# Mutating a Nanobody Against a Bacterial CIA30 Family Protein

Our target is a bacterial protein of the CIA30 family: MGGVSRETVALATIDGRRCVRLTGEVSLENNGGFIQMALDLNREGLLDASAYNGLRLLVRGNGEEYNVHLRTPDTVRPWQSYRASFSAPDEWQEVRLPFAEFQPYRLDTPLDVSRLRRLGLVAIGRPFQADLCVAEVSLY

Our binder is a 116-residue nanobody, which starts as: QVQLQESGGGLVQAGGSLRLSCAASGNINSISFMGWYRQAPGKEREFVAGIYLGRTYYADSVKGRFTISRDNAKNTVYLQMNSLKPEDTAVYYCAANDRFDADAYWGQGTQVTVSS

Structure prediction before any mutation:
């Protein structure tokens, strides 16, 4: 669970929906350029999502932009991932992120959706206060 | 590679005003954040103000006194500093970043000195 010392990940219920809530201050200074919450996508290995078009999220935030970072066996360094962004308004909203929108970060290997390892919901890119709730993460 | 060039620093009396500029050049197409940090002697560098995709952010200590703006055609960010206080004395660093990146580009800094 990387990120700056100010992050908090907790269970919450907001408007009757159970969710995981990521809060904290993002800073560009030093090693604190992001905060995140992450899931392994399969308890005993890799997730084959080749039958699907992308990720579907049910989220509520504070009007800020957040990232989804995907990791696979091809992302061998901690700073490598495949990245896409979305806006999270202060109302519950469905967000769909096609796999084709994920850009490789610091690697040249195309995203292999048959071998997904981890998904991160990441507050990054500028100084701001993060407040993101995620109620559902699924494939479509 | 992005280069950032600050200008506009100097000596000013308390209560006065100063306008800093930071021009970005090089491979700037991916830059979504531009803003300012400052570092006073013996202190850690701290956030001052920034613009991210049209949205502005300010540290509490400067709200109402400092205004950030950006000229996208010139890839330049400006920091208008009003009602300056001696505690605003610092080297002001321009910072720029990609929406996907944890590591920012930094300028060389410009000195602002506010005399009492």
């Amino acid at each position: 669970m990387g990120g700056v010392s100010r992050e908090t990940v907790a269970l919450a219920t907001i408007d009757g929906r159970r969710c995981v809530r990521l809060t904290g201050e993002v800073s560009l200074e030093n090693n604190g350029g992001f905060i995140q919450m992450a899931l392994d996508l399969n308890r005993e290995g890799l997730l084959d999502a080749s039958a699907y078009n992308g990720l579907r999220l049910l989220v509520r935030g504070n009007g800020e932009e957040y990232n989804v970072h995907l990791r696979t066996p091809d992302t061998v360094r901690p700073w490598q991932s495949y990245r896409a962004s979305f806006s999270a308004p202060d109302e519950w909203q469905e967000v769909r992120l096609p796999f084709a929108e994920f850009q490789p970060y610091r690697l040249d290997t195309p995203l292999d959706v048959s071998r997904l390892r981890r998904l991160g919901l990441v507050a990054i890119g500028r100084p701001f206060q993060a407040d993101l709730c995620v109620a559902e993460v699924s494939l479509y | 590679q992005v280069q950032l060039q600050e200008s506009g620093g100097g000596l000013v009396q308390a209560g006065g005003s100063l306008r800093l500029s930071c021009a970005a050049s090089g491979n700037i197409n991916s830059i979504s954040f531009m803003g300012w940090y400052r570092q006073a002697p013996g202190k850690e560098r701290e956030f001052v103000a920034g613009i991210y995709l049209g949205r502005t952010y300010y540290a509490d200590s400067v709200k109402g006194r400092f205004t950030i703006s950006r000229d996208n055609a010139k890839n330049t960010v400006y920091l208008q500093m009003n009602s300056l206080k001696p505690e605003d004395t610092a080297v002001y660093y321009c910072a720029a970043n990609d929406r996907f990146d944890a590591d920012a580009y930094w300028g060389q800094g410009t000195q602002v000195t506010v005399s009492s």

The site spans target strands carrying Glu64, Glu65, Arg83 and Tyr105, and loops carrying Leu28, Arg106 and Ile124 through Pro127. Numbering runs sequentially along each chain, without an antibody scheme.

All structures and binding outcomes here are computed predictions, not measurements. Each variant is made from, and compared with, the best design so far, which we call the parent sequence.

## D98E, R99K and D101L

Do these three CDR3 mutations raise binding? They don't; predicted binding falls sharply.

In the parent sequence, Arg99 forms a salt bridge with target Glu65 and a hydrogen bond with Ser85. Binder Asp101 engages target Tyr105 and Arg106, while Asp98 only grazes the site. The variant has no reliable pose, but disturbing those polar contacts is a plausible cause.

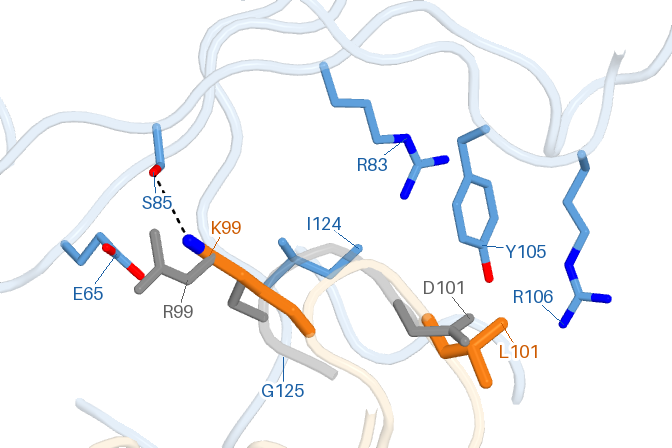
R99K and D101L, with old side chains gray, new ones orange, and target residues including Glu65, Tyr105 and Arg106 blue. Dashes in these pictures mark polar contacts in a single prediction; the description keeps to bonds found in a majority of the models.

## D101F and D103E

Does the binder attach better after D101F and D103E? No, it is predicted to attach less well.

Phenylalanine cannot reproduce Asp101's hydrogen bond to target Tyr105 or its salt bridge with Arg106. Binder Asp103 has only a glancing contact to lose. With the new pose uncertain, we cannot apportion the blame.

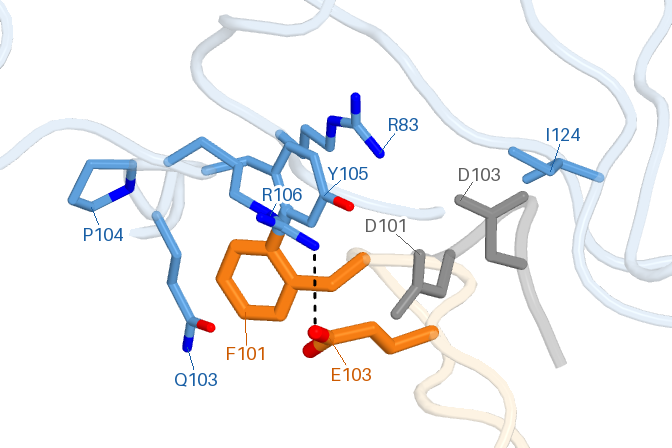
D101F and D103E beside target Tyr105 and Arg106.

## Y52M, Y57N and N97R

Would you expect these mutations to loosen the binder's hold? Yes, the modelled hold loosens greatly.

In CDR2, Tyr52 hydrogen-bonds to target Glu65 and lies against Arg126, while Tyr57 does likewise with Glu64 and Phe128. Binder Asn97 bonds to the backbone of target Gly125. Replacing all three leaves no dependable arrangement.

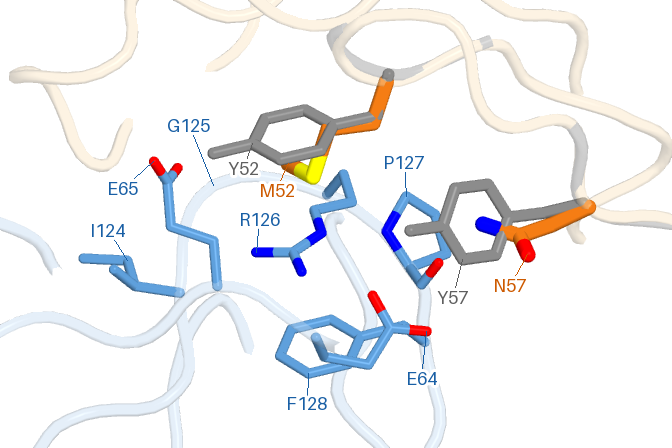
Y52M and Y57N overlaid on the parent pose, near target Glu64, Glu65, Arg126 and Phe128.

## L53V and N97R

Is binding increased, decreased or unchanged by this pair? Decreased, according to the prediction.

Binder Leu53 merely brushes target Glu65, so suspicion falls on N97R, although it is not isolated and the pose is unsettled. A long, positive arginine may fit poorly where asparagine meets the target's backbone.

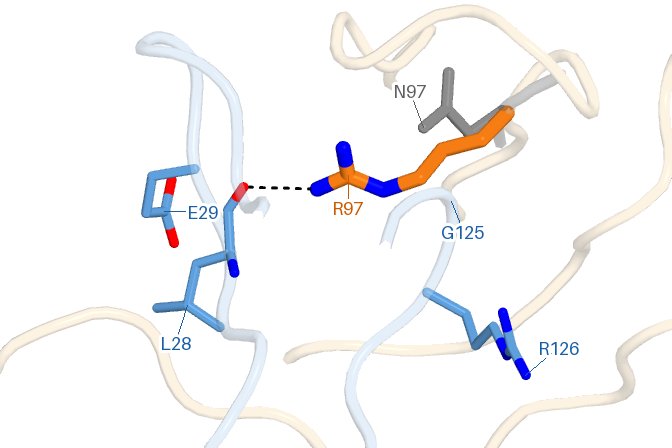
N97R beside target Leu28, Gly125 and Arg126.

## Y52F, D98N and D103L

Which binds more tightly, this variant or the parent sequence? The variant is predicted to, and it becomes the parent sequence.

Phe52 gives up the hydrogen bond but still rests against target Glu65 and Arg126, suggesting that the ring matters more than the hydroxyl. Binder Asn98 remains peripheral, and Leu103 makes no lasting contact. These contacts do not explain the gain.

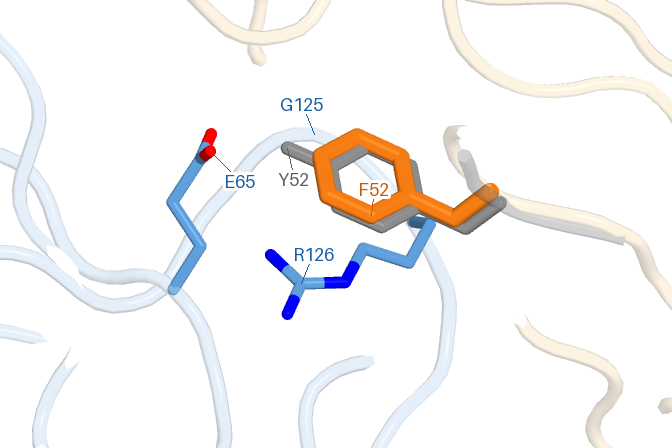
Y52F beside target Glu65, Gly125 and Arg126.

## F52L, Y57M and R99E

How do these mutations change binding? They severely erode predicted binding.

Two CDR2 rings disappear, and R99E puts a negative charge where arginine pairs with target Glu65. Repulsion is a reasonable guess, though we have no trustworthy pose to check.

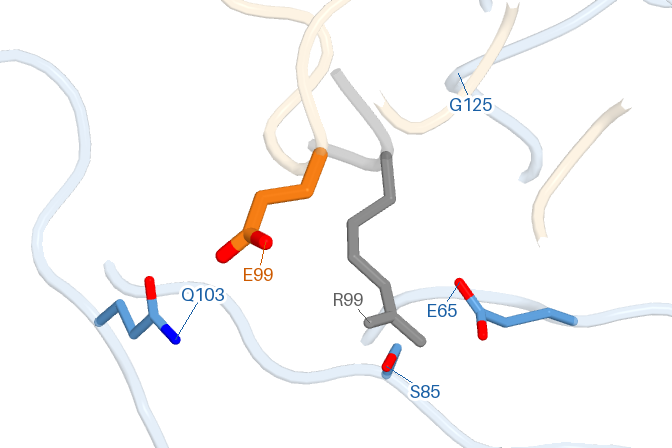
R99E overlaid on the parent pose, near target Glu65 and Ser85.

## F52Y, R99Y and A104I

Does this combination raise binding? It doesn't; computed binding drops steeply.

F52Y simply restores the starting residue. Likelier culprits are Tyr99, which cannot form a salt bridge with target Glu65, and Ile104, which adds bulk where alanine meets target Leu28. The variant's placement is uncertain.

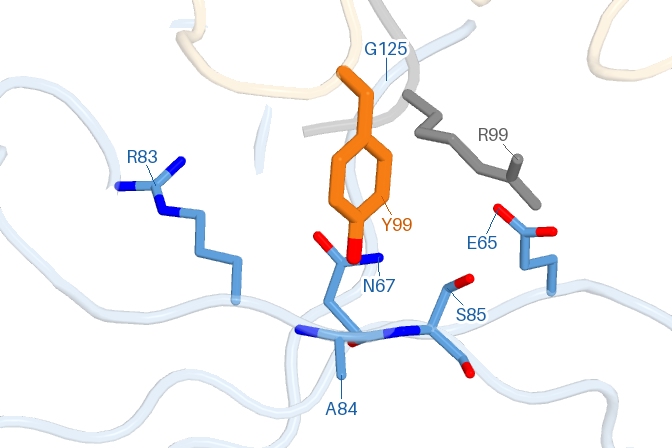
R99Y overlaid on the parent pose, near target Glu65, Asn67 and Ser85.

## N98S, R99V and A102H

Does the binder attach better with these mutations? No, it is modelled as attaching far less well, with no clear pose.

Valine removes the charge facing target Glu65. In the parent sequence, Ala102 nestles against target Gly32 and Phe34, where histidine may be too large.

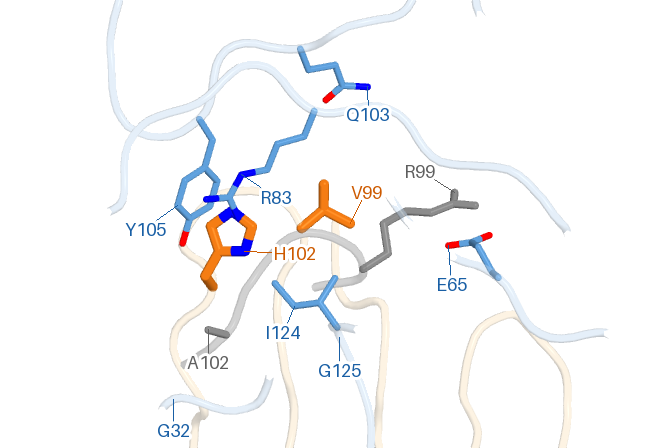
A102H and R99V overlaid on the parent pose, near target Gly32, Glu65 and Ile124.

## F52E and N97K

Would you expect this pair to loosen the hold? Yes, the predicted hold is much weaker.

Glutamate replaces a ring lying against the target's acidic Glu65, and lysine lengthens a side chain already touching target Gly125. Repulsion and crowding may both contribute, but no convincing pose emerges to show them.

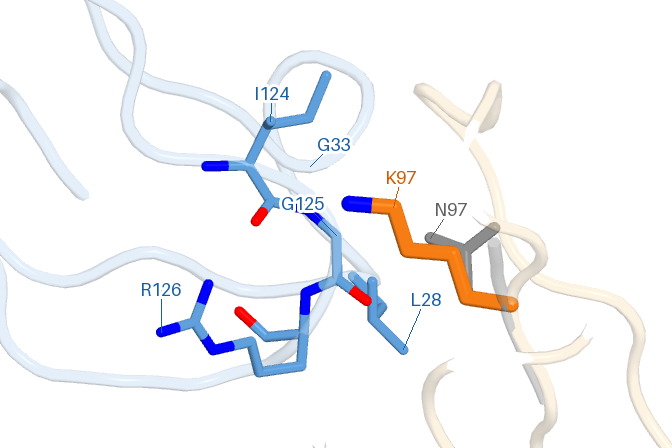
N97K overlaid on the parent pose, near target Leu28, Gly125 and Arg126.

## F52R, R99I and A104T

Is binding here increased, decreased or unchanged? Greatly decreased, by the computation.

The binder loses both the ring and the salt bridge that meet target Glu65, while threonine brings a polar branch toward target Leu28. The new arginine apparently cannot compensate, although the geometry is unresolved.

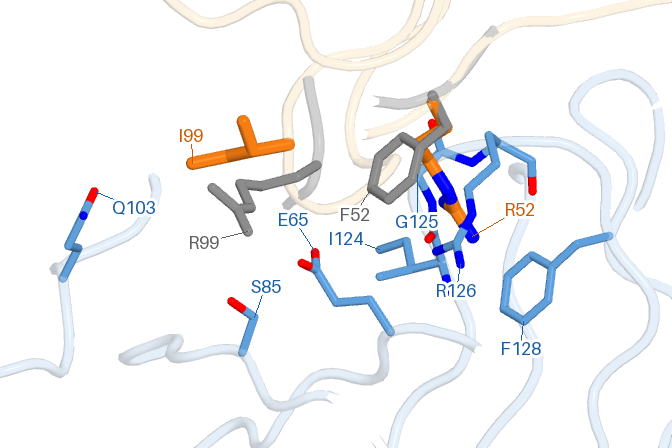
R99I and F52R overlaid on the parent pose, near target Glu65, Ser85 and Arg126.

## L53G, Y57F and D101T

Which holds the target more tightly, this variant or the parent sequence? The parent sequence, by a wide predicted margin.

Y57F removes the hydroxyl that bonds to target Glu64, D101T puts a branched residue beside target Tyr105, and L53G trims a marginal contact. Without a reliable pose, the cause stays open.

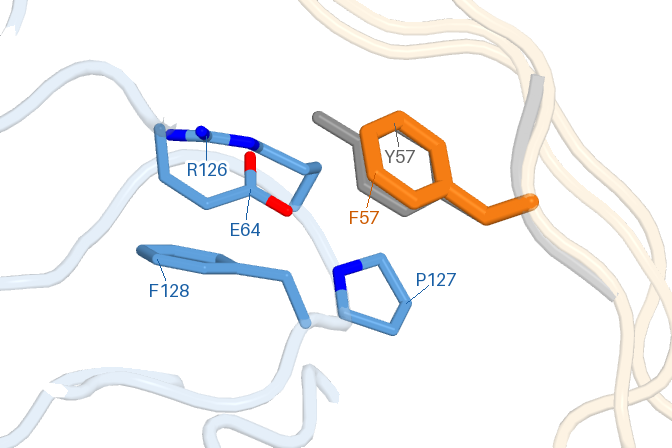
Y57F overlaid on the parent pose, near target Glu64 and Phe128.

## F100Y and D101T

What does this pair do to binding? It weakens predicted binding drastically.

Like Phe100, Tyr100 touches target Asn67 and Arg83 and keeps the backbone hydrogen bond to Arg83, but it loses Ala84. Binder Thr101 still bonds to target Tyr105, yet no longer packs against it. Poorer packing may therefore be costly even when hydrogen bonds survive.

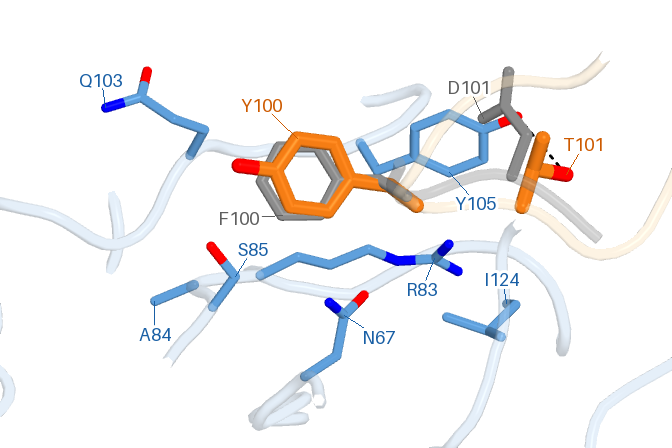
F100Y and D101T beside target Asn67, Arg83, Ala84 and Tyr105.

## F33Y and Y57W

Do these aromatic swaps raise binding? They don't; modelled binding is far lower.

Phe33, in CDR1, sits against target Leu28, Arg126 and Pro127, where an added hydroxyl may be hard to bury. Tryptophan at binder position 57 is bulkier and lacks tyrosine's hydroxyl for target Glu64. The variant cannot be placed with confidence.

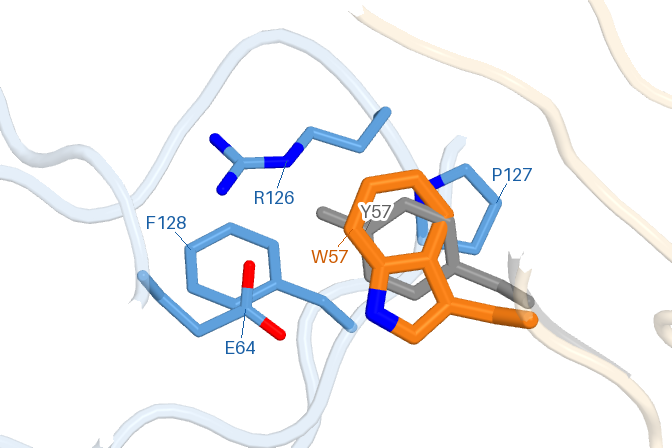
Y57W overlaid on the parent pose, near target Glu64, Pro127 and Phe128.

## L53G, D101S and A104P

Does the binder attach better after these three? Yes, it is predicted to, and all three enter the parent sequence.

Ser101 keeps both the hydrogen bond and the packing with target Tyr105, Pro104 retains alanine's contact with target Leu28, and Gly53 makes no steady contact. Binder Phe100 now also reaches Tyr105. Meanwhile, binder Arg99, Ala102 and Trp106 lose contacts with target Ser85, Phe34 and Leu28, respectively. Perhaps serine makes room and proline stiffens CDR3, but no single mutation can take the credit.

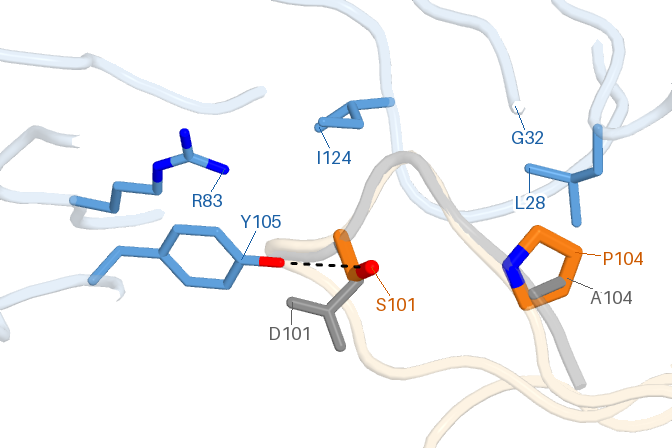
D101S and A104P beside target Leu28 and Tyr105.

## I28T and L103D

Would you expect I28T and L103D to loosen the hold? No, the predicted hold tightens, and both are kept.

Binder Leu103, which in this parent sequence touches target Asn31, reverts to aspartate and forms a salt bridge with target Arg106. That pairing plausibly helps. Binder position 28 makes no persistent contact before or after, though an indirect contribution remains possible.

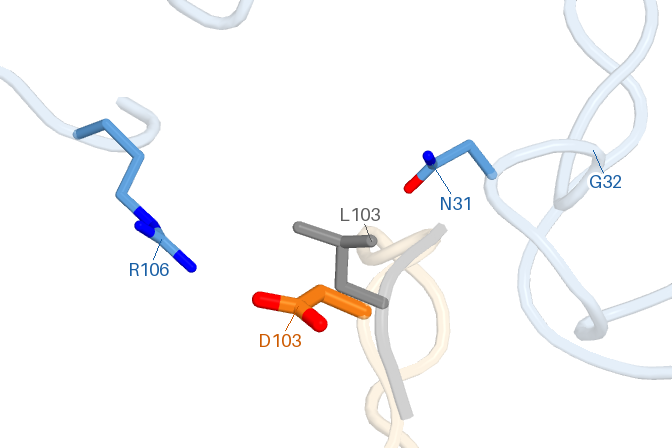
L103D beside target Asn31, Gly32 and Arg106.

## What this target wants from a binder

The best design carries I28T, Y52F, L53G, D98N, D101S and A104P. It has a confidently modelled interface and is predicted to bind far better than the start: QVQLQESGGGLVQAGGSLRLSCAASGNTNSISFMGWYRQAPGKEREFVAGIFGGRTYYADSVKGRFTISRDNAKNTVYLQMNSLKPEDTAVYYCAANNRFSADPYWGQGTQVTVSS

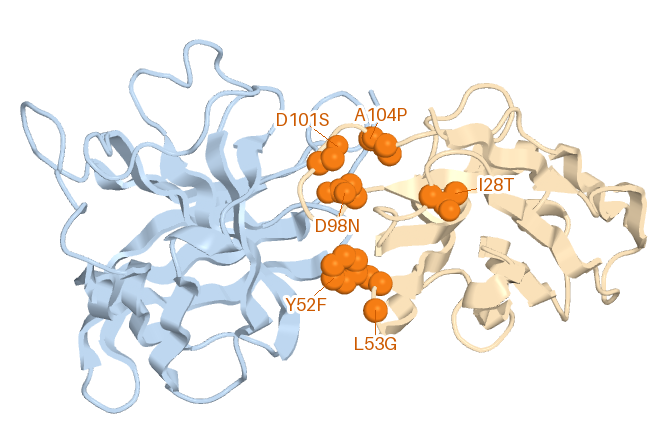
The final complex, with the target pale blue, the binder pale orange, and side chains that differ from the start as orange spheres.

Because the mutations come in groups, lessons about single positions are inferences. The predictions favor complementary charges: binder Arg99 facing target Glu65 and Asp103 facing Arg106. Every variant replacing Arg99 fares far worse, even with lysine. Binder Arg45 and Arg55, never varied, pair with target Glu29 and Glu64.

They also favor particular rings on the binder: Phe33 against target Leu28 and Pro127, phenylalanine or tyrosine at 52 against Glu65 and Arg126, Tyr57 with its hydroxyl toward Glu64, and Phe100 against Arg83 and Ala84. Around these, CDR3 does best with compact residues: Asn97, Ser101, Ala102 and Pro104.

The choices to avoid, on these predictions, are long positive side chains at binder position 97, bulky or branched hydrophobic ones and threonine at 101, and any loss of the CDR2 rings or Arg99.